# Shaping a Minibinder Against a DUF5666 Protein

A threonine on a short helix of the target, offering both a hydroxyl for hydrogen bonding and a methyl group for packing, lies among several side chains of the starting binder. The target is a DUF5666 domain-containing protein from unclassified Acidobacteriota, and the binder is a helical protein of 69 residues. The structures and binding effects described here, however plausible, are computed predictions and have not been measured.

Target sequence: MKLRRSVVASLLTLMVLLPMSSQVGFAHHSRAHYGTEESTTKGVVVEYKWRNPHVYVVWAVKDETGKATQWVGEMASLTSMIADGMRKDSLKMGDEITVIAFPSKNAGSSEALIKKITKADGTVVVDNSRVPNIRQP

Starting binder: MYQEMVDLIAEKMLKSEEFKKNIKKAYHIIADYLKAQAYKTGDEKYTRRYNFLDAFALDVFLLVEEKEQ

Predicted structure:
């Protein structure tokens, strides 16, 4: 398969660079903070933090009773998000979005690990549902 | 040599949408492998390799985005 050969070539290109890694520090983020149960919310973007080590989206949700909750959604590194098709301008304050996410295990917390973001017009901003084992630690 | 590799890969990504898709796919495959090995083994070499790959790929991806604007 031609696609298979070209992917292999890309893998080899990046793997040659790995020995250069001895000089880079690291900070791990624990996935154990978030549960395995999906939550779906609709809200309005309050803030879009396009930065390392994690991209964050803050959105405000009003439920059917009128109660307002501000959610903070964690995403991956800039590199990972760009590879998934996100850009610096993918979201802005005021955008109406639907978010599928894994809420924090901490009761009362409005923190979540974002899986998918769709705009009101149907635009898919990001969709990690195609990645197997997205919930793995 | 680092910057030369960044420039080369970015140039290829700008010239080919197929290559762009493939390099992003390759990044995910290698990054996921390194993260899994770091978790499984606790060996810091996998963490260092992941951090380098992530930073290098970011330099490439940002250069491509800059040129596409």

That threonine is T79. Its helix also carries L78, S80, I82, A83 and D84, and binder helices 2 and 3 both rest against it. The binder additionally touches a hydrophobic stretch near the target's N terminus. Each step modifies the parent, meaning the best design so far. Substitutions always refer to the binder.

## Step 1: N51L and A57D

Once N51L and A57D are introduced, predicted binding becomes far weaker. On binder helix 3, N51 hydrogen-bonds to the backbone of target G25 and packs against target F26, while A57 grazes target T79. Leucine cannot make that bond, and aspartate brings a charge to the interface. The variant has no reliable bound pose, and either change could be responsible.

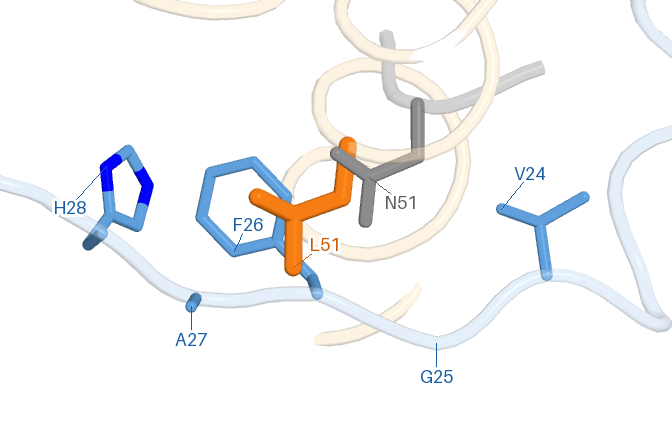
N51L overlaid on the parent's pose near target G25 and F26, with the old side chain in gray, the new one in orange and target residues in blue. These views use one predicted model apiece and draw its polar contacts as dashes; the discussion ignores those that don't recur across predictions.

## Step 2: K35D

What K35D does is sharply reduce predicted binding. Binder K35, on helix 2, lies close to the like charge of target R31, so an acidic replacement might seem attractive. Yet no dependable pose emerges, a result the parent's contacts do not explain.

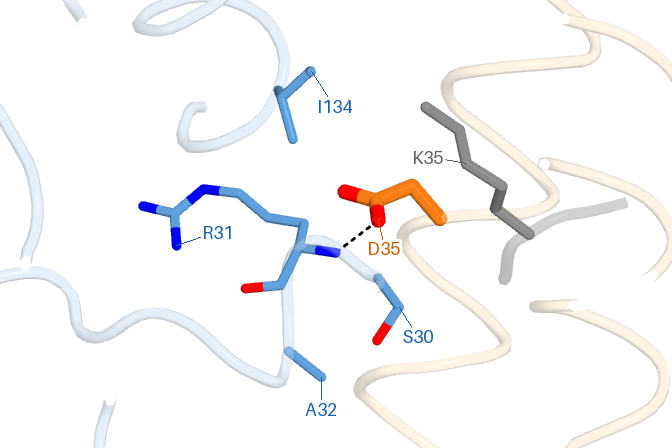
K35D near target S30, R31, A32 and I134.

## Step 3: L53I and E65R

Against the parent, L53I with E65R is predicted to be much weaker. On helix 3, binder L53 packs against target L14, and E65 lightly touches target I82, M86 and R87. The variant's placement is uncertain. Isoleucine's β-branch may suit the helix less well, or arginine may repel target R87, but the two effects cannot be separated.

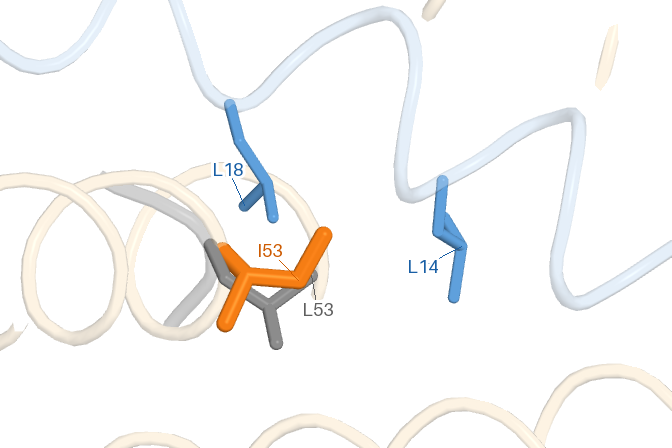
L53I overlaid on the parent's pose beside target L14 and L18.

## Step 4: I29T

Relative to the parent, I29T strengthens the predicted association. Binder I29, on helix 2, packs against target L11, whereas the smaller, polar threonine has no stable contact. Elsewhere, binder D32 gains a salt bridge with target R130, and binder I23 and L53 lose contact with target L14. Giving up a hydrophobic contact may let helix 2 settle more favorably. This variant becomes the parent.

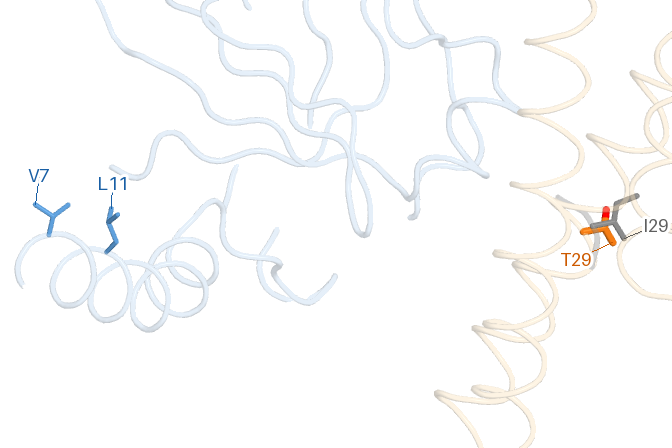
I29T beside target V7 and L11.

## Step 5: L58G

The L58G variant is predicted to bind far less tightly than the parent. Binder L58, on helix 3, covers target L78 and T79. Glycine removes that nonpolar surface and tends to loosen helices, and either effect could explain why no convincing pose is found.

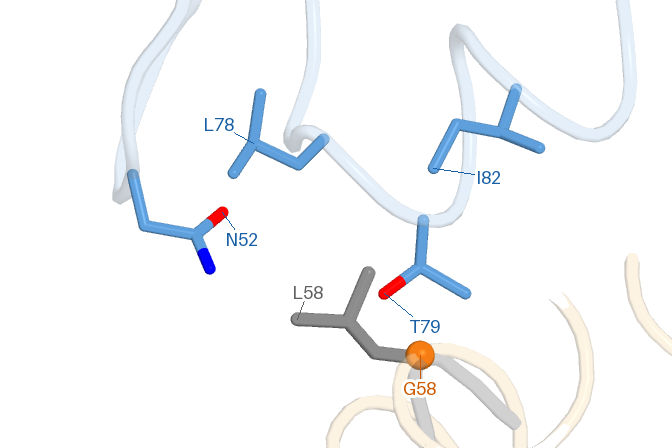
L58G overlaid on the parent's pose near target L78, T79 and I82.

## Step 6: L62P

For predicted binding, L62P is strongly unfavorable. Binder L62 only brushes target I82, but the variant cannot be placed with confidence. Proline lacks the amide hydrogen that a helix needs, so the likely cause is distortion of helix 3.

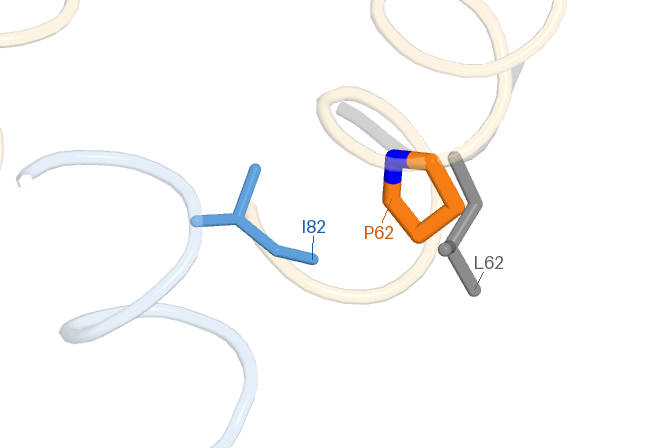
L62P overlaid on the parent's pose next to target I82.

## Step 7: A57M

With A57M in place, the binder becomes much tighter in the model. Both alanine and methionine make only glancing contact with target T79, so the contacts do not account for the gain. The longer, flexible side chain may fill space beside the interface or support the binder's own packing. The parent now carries I29T and A57M.

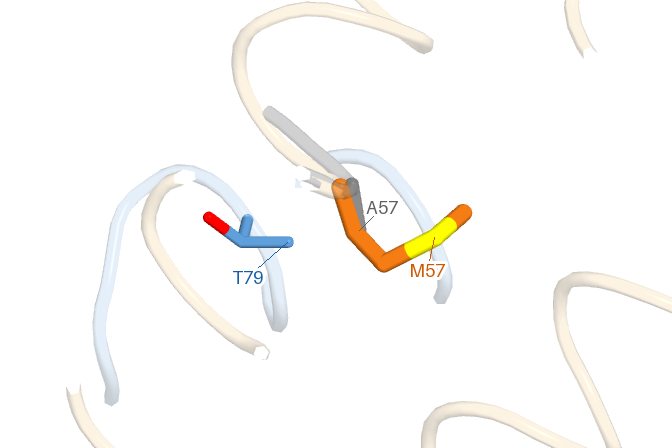
A57M beside target T79.

## Step 8: H28F

H28F leaves predicted binding essentially as it was. Binder H28, on helix 2, packs against target S80, A83 and R130 and hydrogen-bonds to D84 and R130. Phenylalanine gives up those bonds, stays against S80 and A83, and meets R135 in place of R130.

Meanwhile, binder Y27 gains a hydrogen bond to target S80 but leaves A83, binder K35 bonds to the backbone of target Q136, and binder L62 packs against target I82. Gains and losses appear to cancel, and the parent is retained.

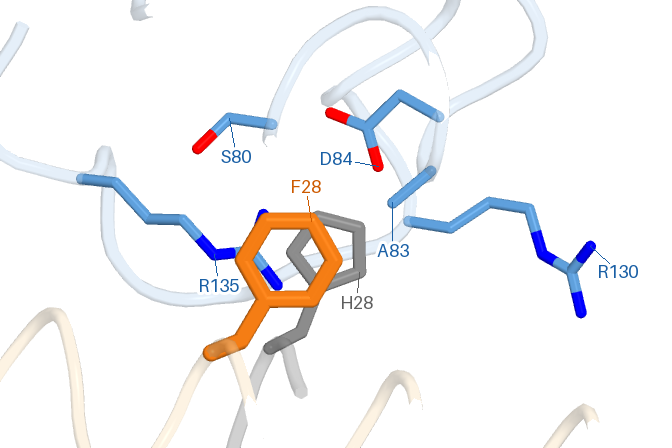
H28F among target S80, A83, D84, R130 and R135.

## Step 9: F61L

Compared with the parent, F61L is computed to be far weaker. Binder F61, on helix 3, lies across target T79, I82 and A83. Leucine is also hydrophobic, yet the variant has no well-defined pose. This patch seems to need the breadth of the aromatic ring.

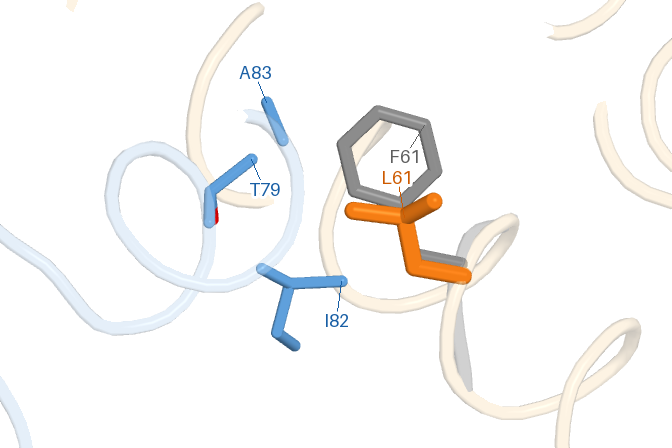
F61L overlaid on the parent's pose against target T79, I82 and A83.

## Step 10: D54E and F61L

Together, D54E and F61L greatly weaken the modelled association. Binder D54, on helix 3, hydrogen-bonds to target S77 and T79, packs against T79, and makes a further backbone hydrogen bond with it. The longer glutamate keeps only the S77 and backbone bonds.

Binder L61 touches the same residues as F61 did, and binder E65 gains a salt bridge with target R87, although binder H28 leaves target A83. Because F61L is already very damaging alone, the cost of D54E remains unknown.

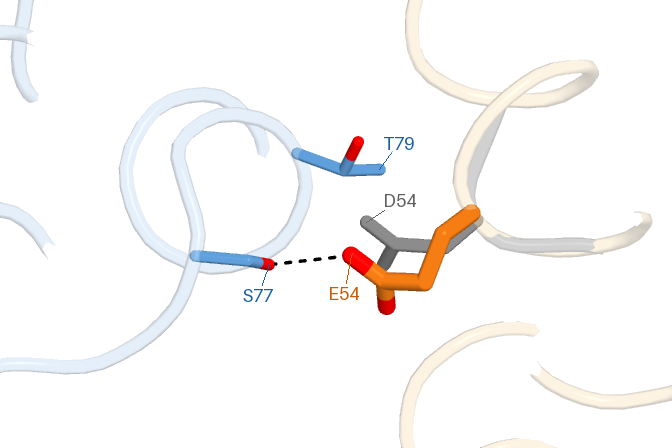
D54E at target S77 and T79, with the parent overlaid on the new pose.

## Step 11: A38L

The A38L variant is expected to bind more weakly than the parent. Neither alanine nor leucine at this helix 2 position touches the target consistently, so the contacts offer no explanation. The added bulk might disturb packing within the binder.

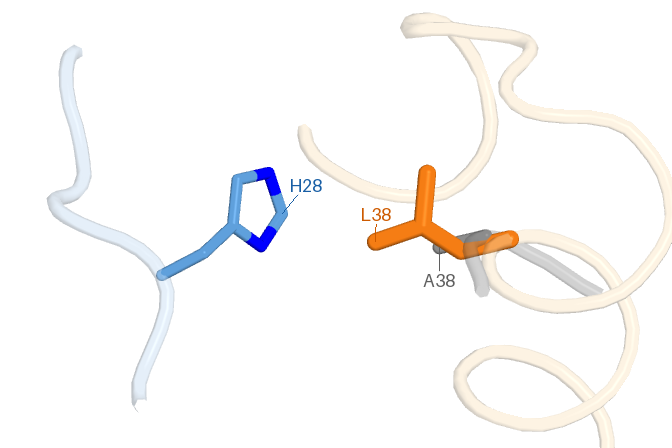
A38L near target H28, with the parent overlaid on the new pose.

## Step 12: H28F and Y39R

The pairing of H28F with Y39R is unfavorable for predicted binding. Binder F28 again rests on target S80, A83 and R135, without histidine's hydrogen bonds. Position 39, on helix 2, has no persistent contact as either tyrosine or arginine. Since H28F alone is neutral, the loss probably involves Y39R, though no contact shows how.

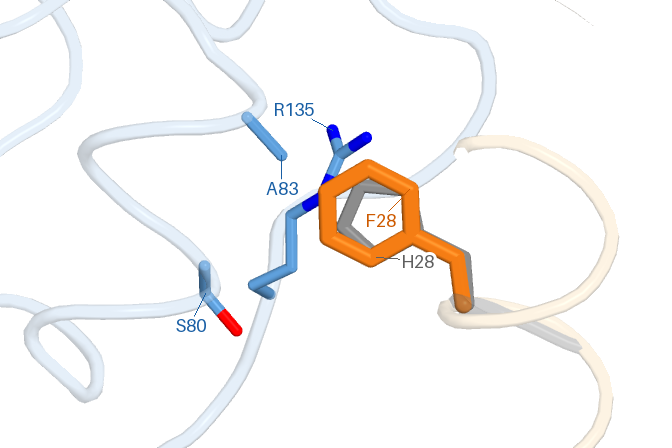
H28F near target S80, A83 and R135, with the parent overlaid on the new pose.

## Step 13: D54N

Once D54N is made, predicted binding falls steeply. Asparagine keeps the packing and the backbone bond with target T79, but loses the side-chain hydrogen bonds to S77 and T79. Binder Y27 also loses its bond to the backbone of target S80.

The two side chains are nearly the same size, which points to chemistry as the cause. A carboxylate can accept hydrogen bonds at both oxygens, and its charge suits the start of a helix, where these target residues lie.

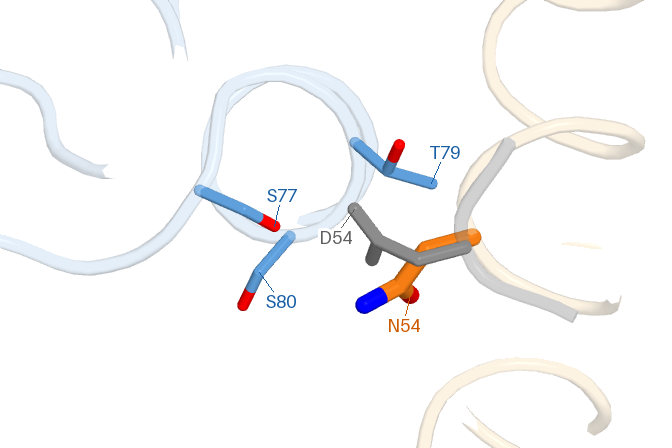
D54N beside target S77, T79 and S80.

## Step 14: K24Y and L58G

The effect of K24Y with L58G is a large drop in predicted binding. On helix 2, binder K24 packs against target A83, and tyrosine extends the contact to I82. Binder G58 makes a backbone hydrogen bond with target T79 but loses leucine's packing on L78 and T79. Binder D54 also loses its packing and side-chain bond to T79.

Given step 5, L58G is the likely cause, and it may weaken the neighboring polar contacts too. K24Y cannot be judged separately.

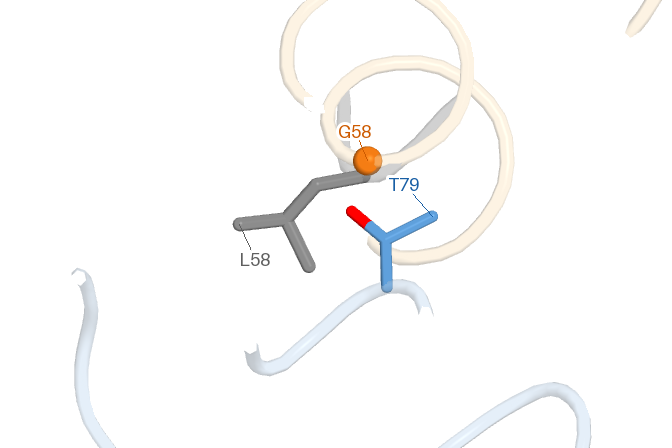
L58G at target T79, with the parent overlaid on the new pose.

## Step 15: Y27Q

Measured against the parent in the model, Y27Q is far weaker. Binder Y27, on helix 2, packs against target T79, S80 and A83 and hydrogen-bonds to the S80 backbone. Glutamine can form hydrogen bonds but has no rigid, flat ring, which may be why the variant finds no credible pose.

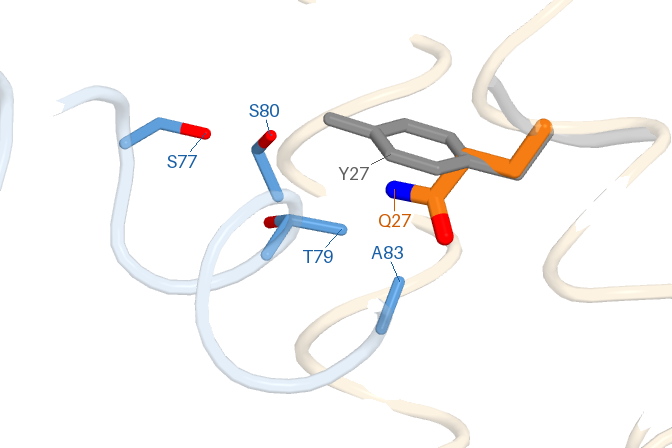
Y27Q overlaid on the parent's pose near target S77, T79, S80 and A83.

## Step 16: H28F and E65L

Relative to the parent, H28F with E65L strengthens the predicted association. Binder F28 loses histidine's hydrogen bonds but packs against target S80, A83, R130 and R135. On helix 3, binder E65 only skims target I82 and R87, whereas leucine packs against R87, plausibly along the nonpolar part of its side chain.

The pose shifts, and the salt bridge of binder D32 moves from target R130 to R135. Binder Y27 leaves target A83 and gains another hydrogen bond to S80, while binder K35 bonds to the backbone of target Q136. H28F alone is neutral, so the gain appears to require E65L, either by itself or in cooperation with F28. Both substitutions pass into the new parent.

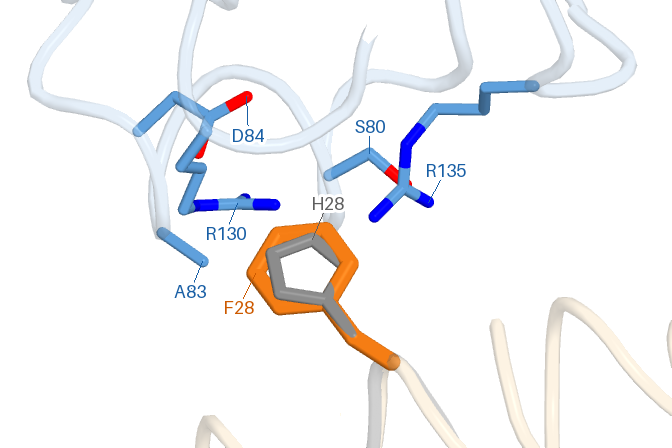
H28F among target S80, A83, D84, R130 and R135, with the parent overlaid on the new pose.

## Step 17: L58Q

In the prediction, the L58Q variant binds much more weakly than the parent. Glutamine hydrogen-bonds to target T79 and packs against T79 and I82, but abandons L78. The binder shifts and makes new contacts through K24, L62 and L65, while its Y27 loses both hydrogen bonds and its packing with target S80. Taken with L58G, this suggests that position 58 needs nonpolar bulk to hold the binder in register.

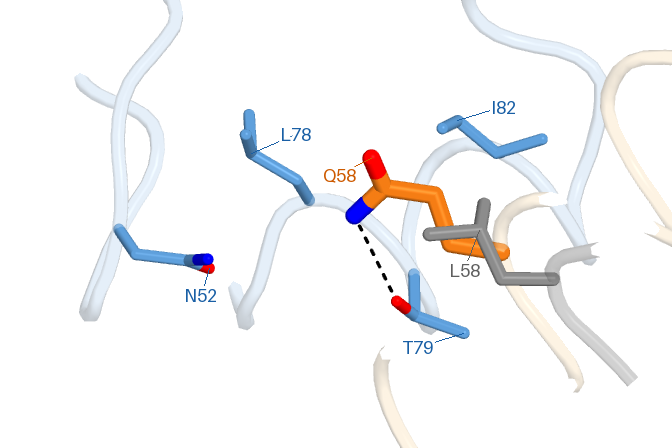
L58Q near target L78, T79 and I82.

## Step 18: M57F

M57F has no appreciable effect on predicted binding. Binder M57 lightly touches target L11 and T79, and phenylalanine just reaches T79. Binder L62 gains packing on target I82, while binder F28 loses target R135. Position 57 apparently accepts either large hydrophobic residue, and the parent keeps methionine.

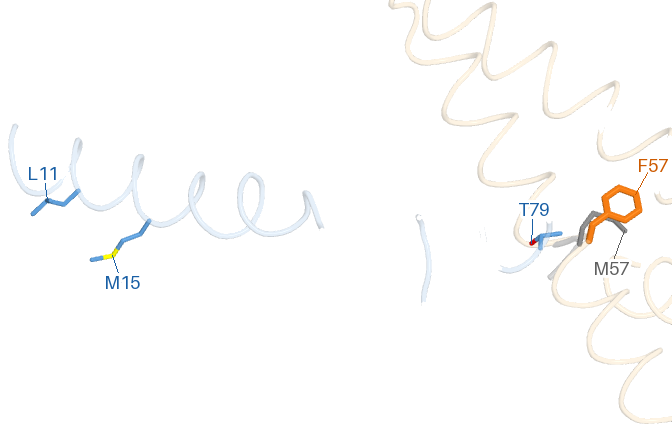
M57F near target L11, M15 and T79.

## What the target asks of a binder

The best design comes from step 16 and carries H28F, I29T, A57M and E65L. It is predicted to bind far better than the starting design, with a confidently modelled interface.

Final binder: MYQEMVDLIAEKMLKSEEFKKNIKKAYFTIADYLKAQAYKTGDEKYTRRYNFLDAFMLDVFLLVLEKEQ

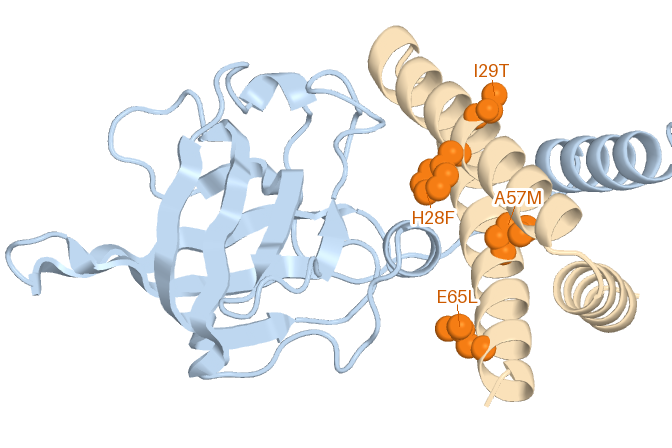
The final complex, with the target in pale blue, the binder in pale orange and the side chains changed from the start as orange spheres.

The predictions favor a binder built around target T79. They favor aspartate at binder position 54 to hydrogen-bond with target S77 and T79, leucine at 58 to cover L78 and T79, phenylalanine at 61 to span T79, I82 and A83, and tyrosine at 27 to pack and bond against S80.

Around this core, they favor methionine or phenylalanine at binder position 57, threonine over isoleucine at 29, and phenylalanine at 28 paired with leucine at 65, both against target arginines. Binder D32 and K35 engage target R135 and Q136, while binder F52, L53 and F56 cover the hydrophobic stretch at target L11, M15 and M20.

The changes to avoid, by these predictions, are removing the charge at binder position 54, putting glycine or glutamine at 58, replacing the rings at 27 and 61 with smaller side chains, and placing proline within helix 3. Aspartate at 35 and leucine at 38 are also disfavored, for reasons the contacts leave unresolved.